The target is a DUF7674 family protein from Lactococcus taiwanensis.

Target sequence: MINYDNANYVLINKFPKMREIYLEDEDYYEDLPYLFYESEFTPYIMKLIDTNSITQLKEVFEFIEKLLEMGDERLRTLVGVSVVESLFFENKFMENFEELSKLMGKHTLMEFHQCTDFKNRIENEQKK

Starting nanobody, numbered sequentially along the chain: EVQLVESGGGLVQAGGSLRLSCVASGITSSLVFVAWYRQPPGNERDWVATIVKDDTYYADSVKGRFTVSRDNAKNTLYLQMNSLEPEDTATYYCWDLVKQIWGQGTLVTVSS

Co-folded model of the target and the binder:
Amino acid sequence: MINYDNANYVLINKFPKMREIYLEDEDYYEDLPYLFYESEFTPYIMKLIDTNSITQLKEVFEFIEKLLEMGDERLRTLVGVSVVESLFFENKFMENFEELSKLMGKHTLMEFHQCTDFKNRIENEQKK
Amino acid sequence: EVQLVESGGGLVQAGGSLRLSCVASGITSSLVFVAWYRQPPGNERDWVATIVKDDTYYADSVKGRFTVSRDNAKNTLYLQMNSLEPEDTATYYCWDLVKQIWGQGTLVTVSS
Repeated sequence: MINYDNANYVLINKFPKMREIYLEDEDYYEDLPYLFYESEFTPYIMKLIDTNSITQLKEVFEFIEKLLEMGDERLRTLVGVSVVESLFFENKFMENFEELSKLMGKHTLMEFHQCTDFKNRIENEQKK
Repeated sequence: EVQLVESGGGLVQAGGSLRLSCVASGITSSLVFVAWYRQPPGNERDWVATIVKDDTYYADSVKGRFTVSRDNAKNTLYLQMNSLEPEDTATYYCWDLVKQIWGQGTLVTVSS
């Protein structure tokens, strides 16, 4: 069962680097999955992009797709805010989006679509 | 470089039908993730329909009336609009998520 309450657990079971980081400060991260995903998992993904680590990136996006497809609503919100939205506002990520999108499933692509809707709404409000 | 060009808009009576086209020009790959949006006069751009790989999704307001489809041989996305209502009046845009580009839009006016 994949849900918000076990979000940190499923992440650290999949990625040894994330487990290493989590266990160094377990009390800090235990009840703060938004913090853990945004401050540690998203930068991990950006490092994989910087090093062109395609095999690991494929595993990352398969994992993200599984969370979005099989997770509950709270987990999907966590992934959408702390991972997808954070990546969307990274210039280096978006510069590589066409190639990275080939590693993404439809649920992940739909989350990036929602970021575009959000950005367009903000820009329209600022022009008023 | 890729451009998206919408066409097929015009004036139609309520209850009528229109088919919009969105053609990708330039060097292209398949249209993997493309969406239709619409902007009613004086309002913000609203999502209408999306095709992702081979799955289609629709806003509740258009379900059963609009059908999105794709012709990869022509690099063209279609939006078939049936049972049109005055509330469907808007400029319709296609958008490609992968390329992060918008078309210029095509105006649809539905008269009562």

All structures and outcomes here are model predictions, and none has been checked by experiment.

Round 1 makes the edit W95→Q in the binder's CDR3, where tryptophan rests against the target's H113 and T116. Compared with the starting design, it is predicted to enhance affinity greatly. Q95 hydrogen-bonds to the target's N120, as does the binder's Y37, which lets go of H113 while the binder's T50 bonds to it instead. This rearranged polar network may explain the gain. The variant becomes the current lead.

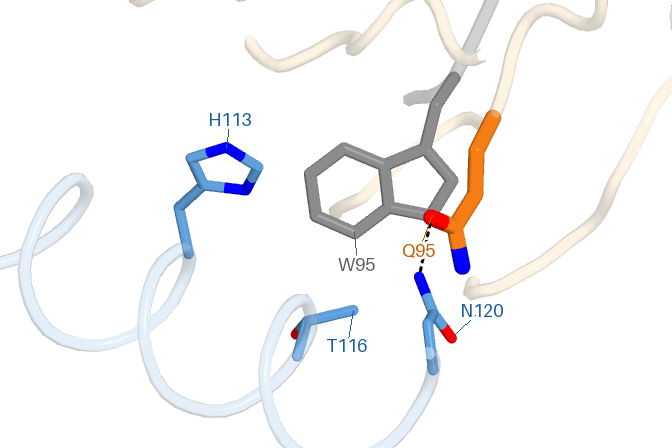
W95→Q near the target's H113, T116 and N120, with the old side chain gray, the new one orange and target residues blue. In every panel, a dashed line is a polar contact in that particular model; the discussion ignores those that don't recur across predictions.

Round 2 pairs L97→T with Q100→I in CDR3. The leucine lies against the target's H113 and T116, while the glutamine only grazes M94 and T116. The resulting binder is predicted to underperform the current lead by a wide margin. No reliable bound arrangement emerges. Losing leucine's nonpolar reach may matter, but the two edits cannot be separated.

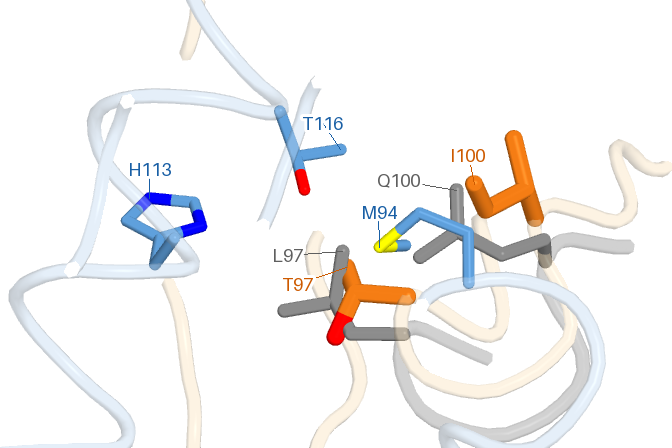
L97→T and Q100→I with the target's M94, H113 and T116.

Round 3 tries L97→R and V98→P, replacing the same leucine and a valine that touches the target's E98. In the model, these edits render the binder far less sticky. Its placement is again uncertain. Arginine brings charge to a packing position and proline constrains the loop's backbone, so either could be responsible.

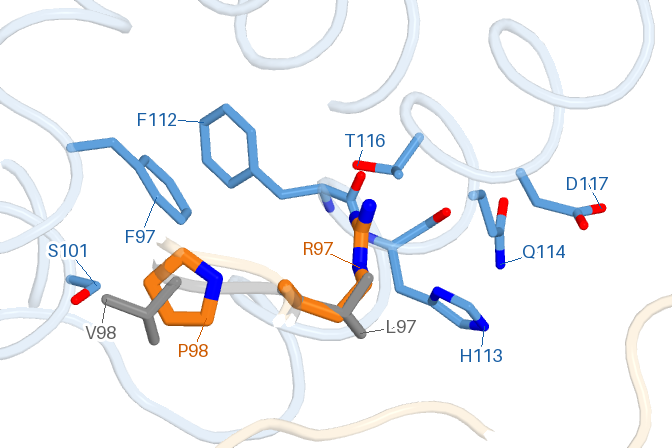
L97→R and V98→P laid onto the earlier design's pose, with the target's F97, S101, F112, H113, Q114, T116 and D117.

Round 4 combines K53→F in CDR2 with V98→I in CDR3. The lysine hydrogen-bonds to the backbone of the target's M104, and the valine touches E98. When both edits enter the current lead, predicted binding improves. F53 settles against the target's K106 and L109, while I98 keeps the E98 contact. A ring plausibly suits the nonpolar surface of a leucine and a lysine's stem, though neither edit is tested alone. Both carry forward in the new lead.

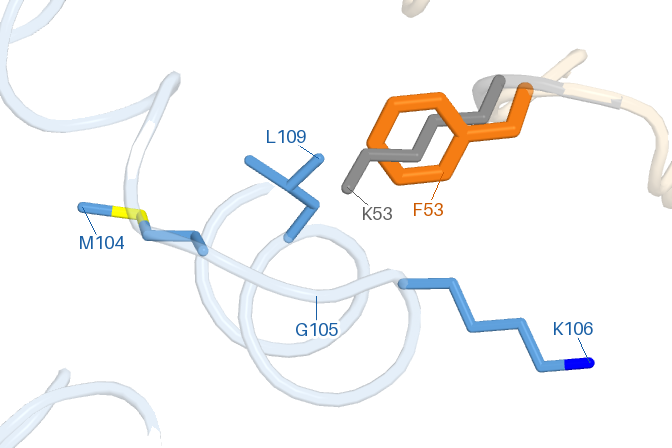
K53→F with the target's M104, G105, K106 and L109.

Round 5 introduces F33→M in CDR1 and Y57→W in CDR2. The phenylalanine sits on the target's L109 and H113, and the tyrosine on M110. The expected effect on affinity is strongly detrimental. Both replacements keep those partners, but the binder's V52 loses the target's M110, and F53 loses K106. Altered side-chain shapes may unsettle CDR2, although the contacts hardly explain so large a drop.

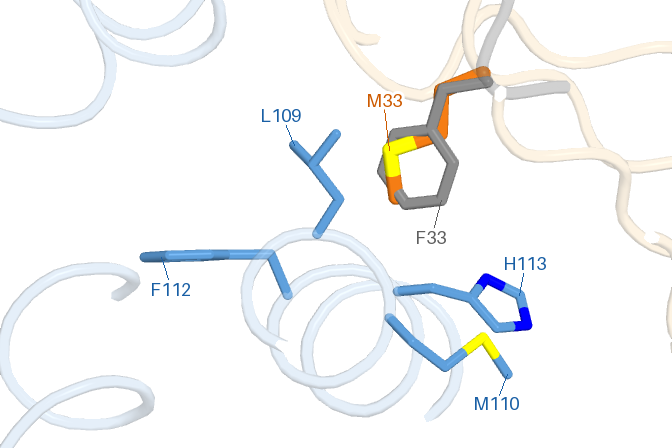
F33→M with the target's L109, M110, F112 and H113.

Round 6 makes F33→L and Q95→N, shrinking both the residue on the target's L109 and H113 and the one bonded to N120. This set falls behind the current lead in the predictions. L33 retains both partners, but N95 finds no stable contact, and the binder's Q100 loses a hydrogen bond to the target's T116. Asparagine, one carbon shorter than glutamine, probably cannot reach N120, though the lost ring may also count.

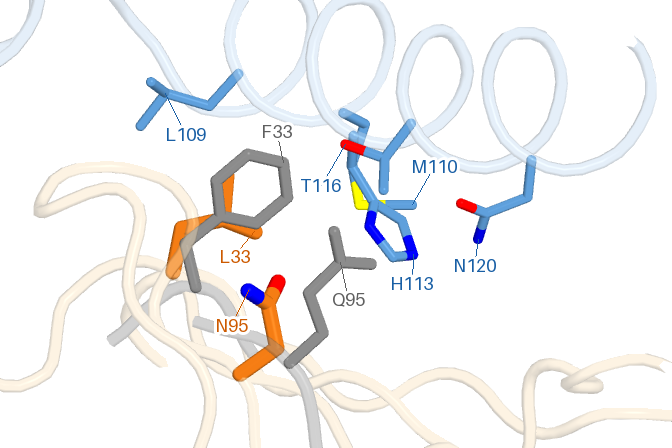
F33→L and Q95→N with the target's L109, M110, H113, T116 and N120.

Round 7 tests F33→Y alone, adding a hydroxyl to the ring that meets the target's L109 and H113. Compared with the current lead, it is predicted to reduce affinity. Y33 keeps both contacts, reaches the target's F97 and hydrogen-bonds to the backbone of L109 and H113. These additions do not explain the loss, though burying a hydroxyl can cost more than its bonds repay.

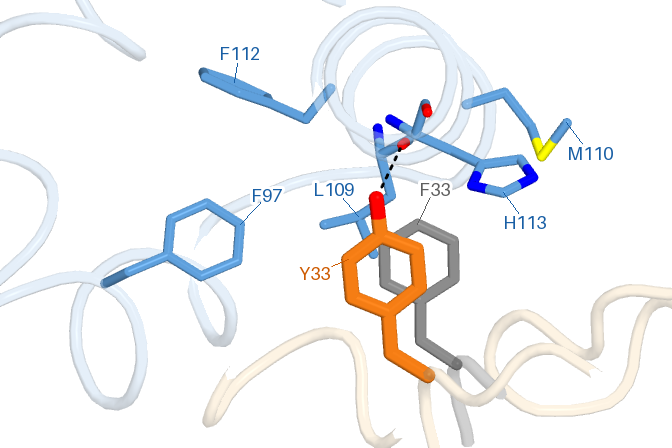
F33→Y with the target's F97, L109, M110, F112 and H113.

Round 8 changes CDR2 with F53→S and D55→F. The phenylalanine covers the target's K106 and L109, and the aspartate forms a salt bridge with K106. This binder is expected to underperform the current lead. S53 merely brushes the target's S101 and L109, while F55 lies against G105, K106 and L109. The binder shifts, and its F33 comes off L109. The relocated ring apparently cannot replace the original packing and charge pairing together.

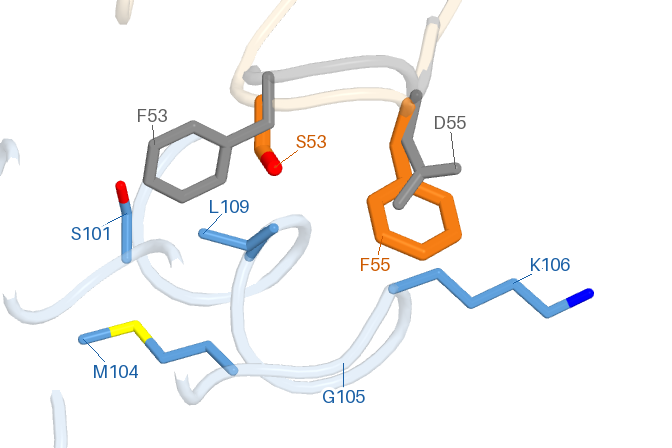
D55→F and F53→S with the target's S101, M104, G105, K106 and L109, the old binder laid onto the new pose.

Round 9 joins F33→A to Q95→W, replacing the ring on the target's L109 and H113 and the amide bonded to N120. The edits render the modelled binder less sticky. A33 has no lasting contact, and W95 touches T116 without bonding to N120. Alanine likely leaves a gap that tryptophan does not make up for.

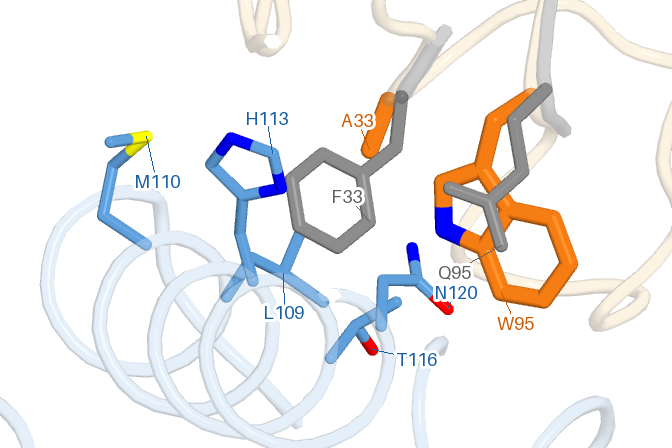
F33→A and Q95→W with the target's L109, M110, H113, T116 and N120.

Round 10 brings in F33→S and Q100→Y. The binder's F33 lies on the target's L109 and H113, and its Q100 hydrogen-bonds to T116. With these edits in the current lead, computed binding declines. Y100 keeps that bond and spreads over the target's F88, M94, F97 and T116. S33 bonds to H113 but leaves L109, and the binder's T50 loses H113. Losses around position 33 may mask a useful tyrosine, but the pair cannot establish that.

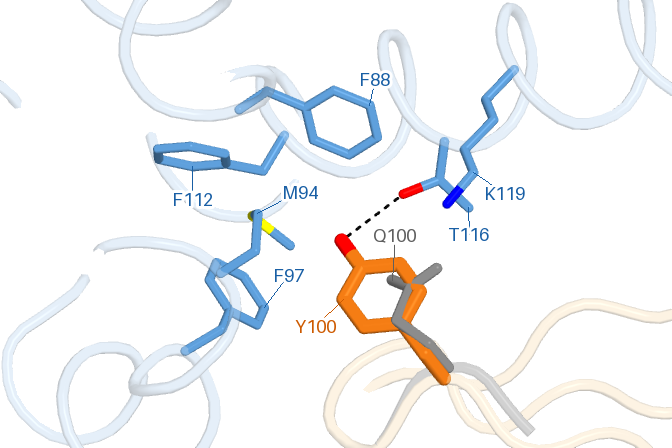
Q100→Y with the target's F88, M94, F97, F112, T116 and K119.

Round 11 tries Y57→R and L97→I, at binder positions that touch the target's M110 and its H113 and T116, respectively. The predicted effect on affinity is severely detrimental. The model cannot place this binder with confidence. Arginine may be a poor partner for methionine, or isoleucine's shape may not fit.

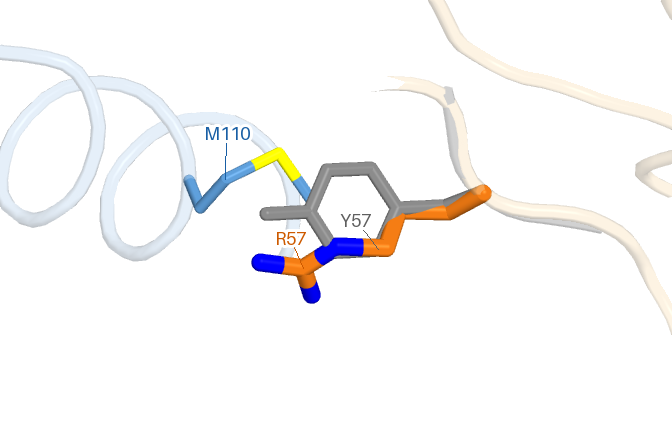
Y57→R laid onto the earlier design's pose, with the target's M110.

Round 12 isolates Q95→W, restoring the starting residue in place of the glutamine bonded to the target's N120. Its predicted standing is below the current lead. W95 touches T116, and the target's H113 trades its bond with the binder's T50 for one with Y37. This partly undoes round 1, suggesting that glutamine's network is preferable while position 33 holds phenylalanine.

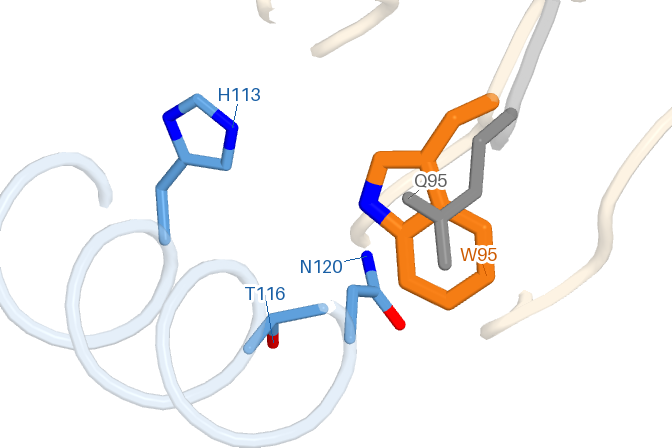
Q95→W with the target's H113, T116 and N120.

Round 13 combines Y57→I and I98→V, whose old side chains meet the target's M110 and E98, respectively. Relative to the current lead, the pair is predicted to reduce affinity sharply. Both contacts survive, so they leave the drop unexplained. The smaller side chains may fit less snugly, but neither can be singled out.

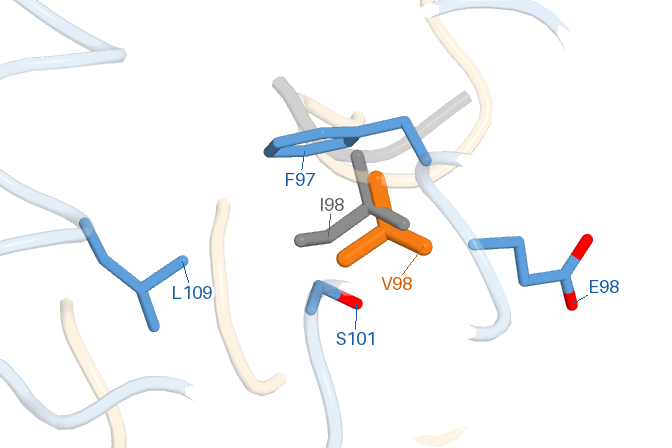
I98→V with the target's F97, E98, S101 and L109.

Round 14 makes F33→W, enlarging the ring on the target's L109 and H113. This binder is computed to trail the current lead badly. W33 additionally reaches the target's F97 and F112, but the binder's T50 stops packing against H113 and its Q100 loses the bond to T116. The bulkier ring probably crowds the site at its neighbors' expense.

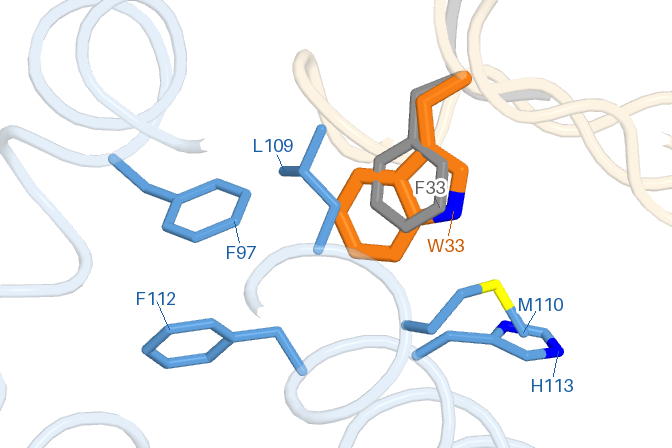
F33→W with the target's F97, L109, M110, F112 and H113.

Round 15 tests L97→I alone, at the binder leucine touching the target's H113 and T116. The edit is predicted to make the binder much less sticky. I97 keeps H113 but loses T116. The two residues are isomers, so shape is the likely cause: isoleucine branches closer to the backbone. This edit could by itself account for much of the loss in round 11.

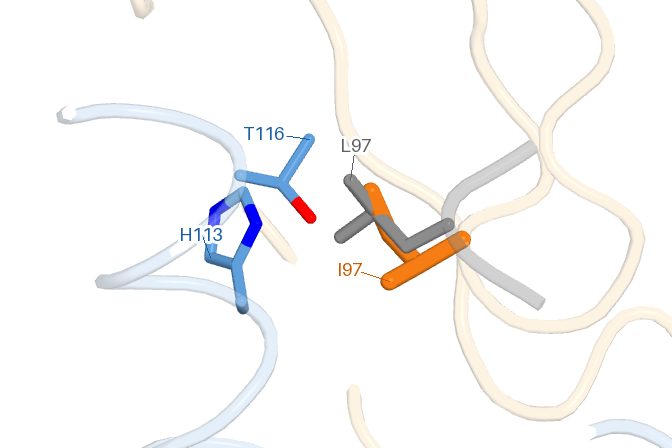
L97→I with the target's H113 and T116.

Round 16 pairs F33→Y with Q95→W, again replacing the ring on the target's L109 and H113 and the glutamine bonded to N120. When both are introduced into the current lead, predicted binding improves. Y33 lies against L109, M110 and H113 and hydrogen-bonds to H113, while W95 packs against H113 and T116. The binder's Y37 takes over from T50 in bonding to H113, Y57 bonds to the target's K106, and L97 reaches the target's F97.

Each edit alone lowers predicted affinity in this same lead, in rounds 7 and 12, so the benefit depends on the combination. Tryptophan may hold H113 where the tyrosine's hydroxyl can engage it well. Both edits are kept.

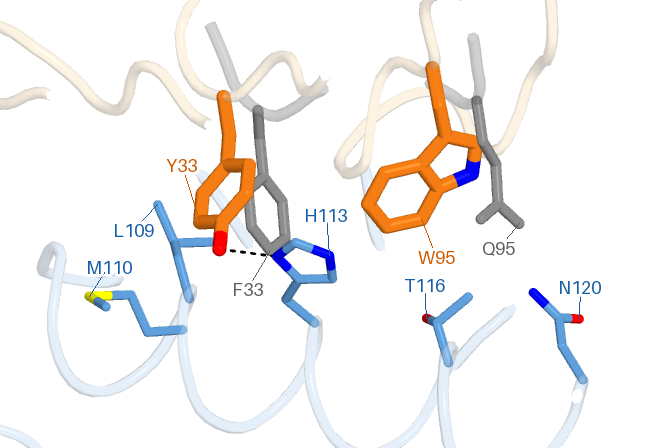
F33→Y and Q95→W with the target's L109, M110, H113, T116 and N120.

The round 16 variant is the best design overall, with a confidently modelled interface and far better predicted binding than the start. It carries F33→Y, K53→F and V98→I, with position 95 back at tryptophan.

Final sequence: EVQLVESGGGLVQAGGSLRLSCVASGITSSLVYVAWYRQPPGNERDWVATIVFDDTYYADSVKGRFTVSRDNAKNTLYLQMNSLEPEDTATYYCWDLIKQIWGQGTLVTVSS

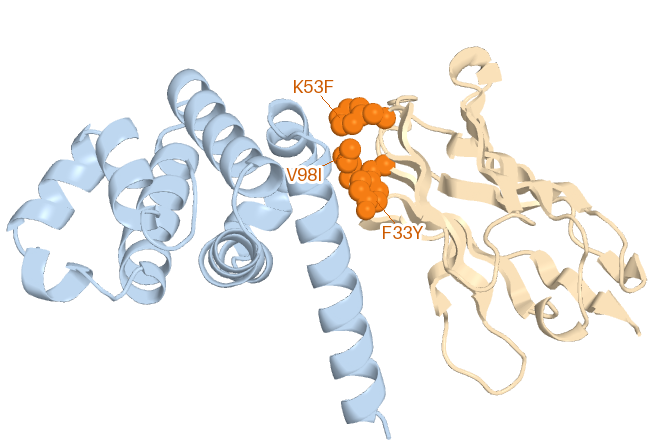
The final complex, with the target pale blue, the binder pale orange and side chains that differ from the start as orange spheres.

Against this target, the predictions favor closely fitted aromatic and aliphatic side chains along the helical surface bearing L109, M110, H113 and T116. Binder positions 33 and 95 are best chosen together: tyrosine with tryptophan does best, while phenylalanine prefers glutamine. Position 97 favors leucine, which in the final design meets the target's F97, L109 and F112. The binder's F53, on K106 and L109, and I98, on E98 and S101, are supported as a pair. Y57 on the target's M110 is worth keeping, although its replacements all come with other edits.

Polar contacts surround this core. The binder's D55, K99 and E44 form salt bridges with the target's K106, E98 and K128, respectively, and its Y37 hydrogen-bonds to H113 and D117, though no round isolates their value. The predictions argue against tryptophan at 33, isoleucine at 97 and, less directly, small residues at 33 or trading away F53 and D55 together. They also warn against counting on extra contacts to raise affinity when the fit of neighboring residues suffers.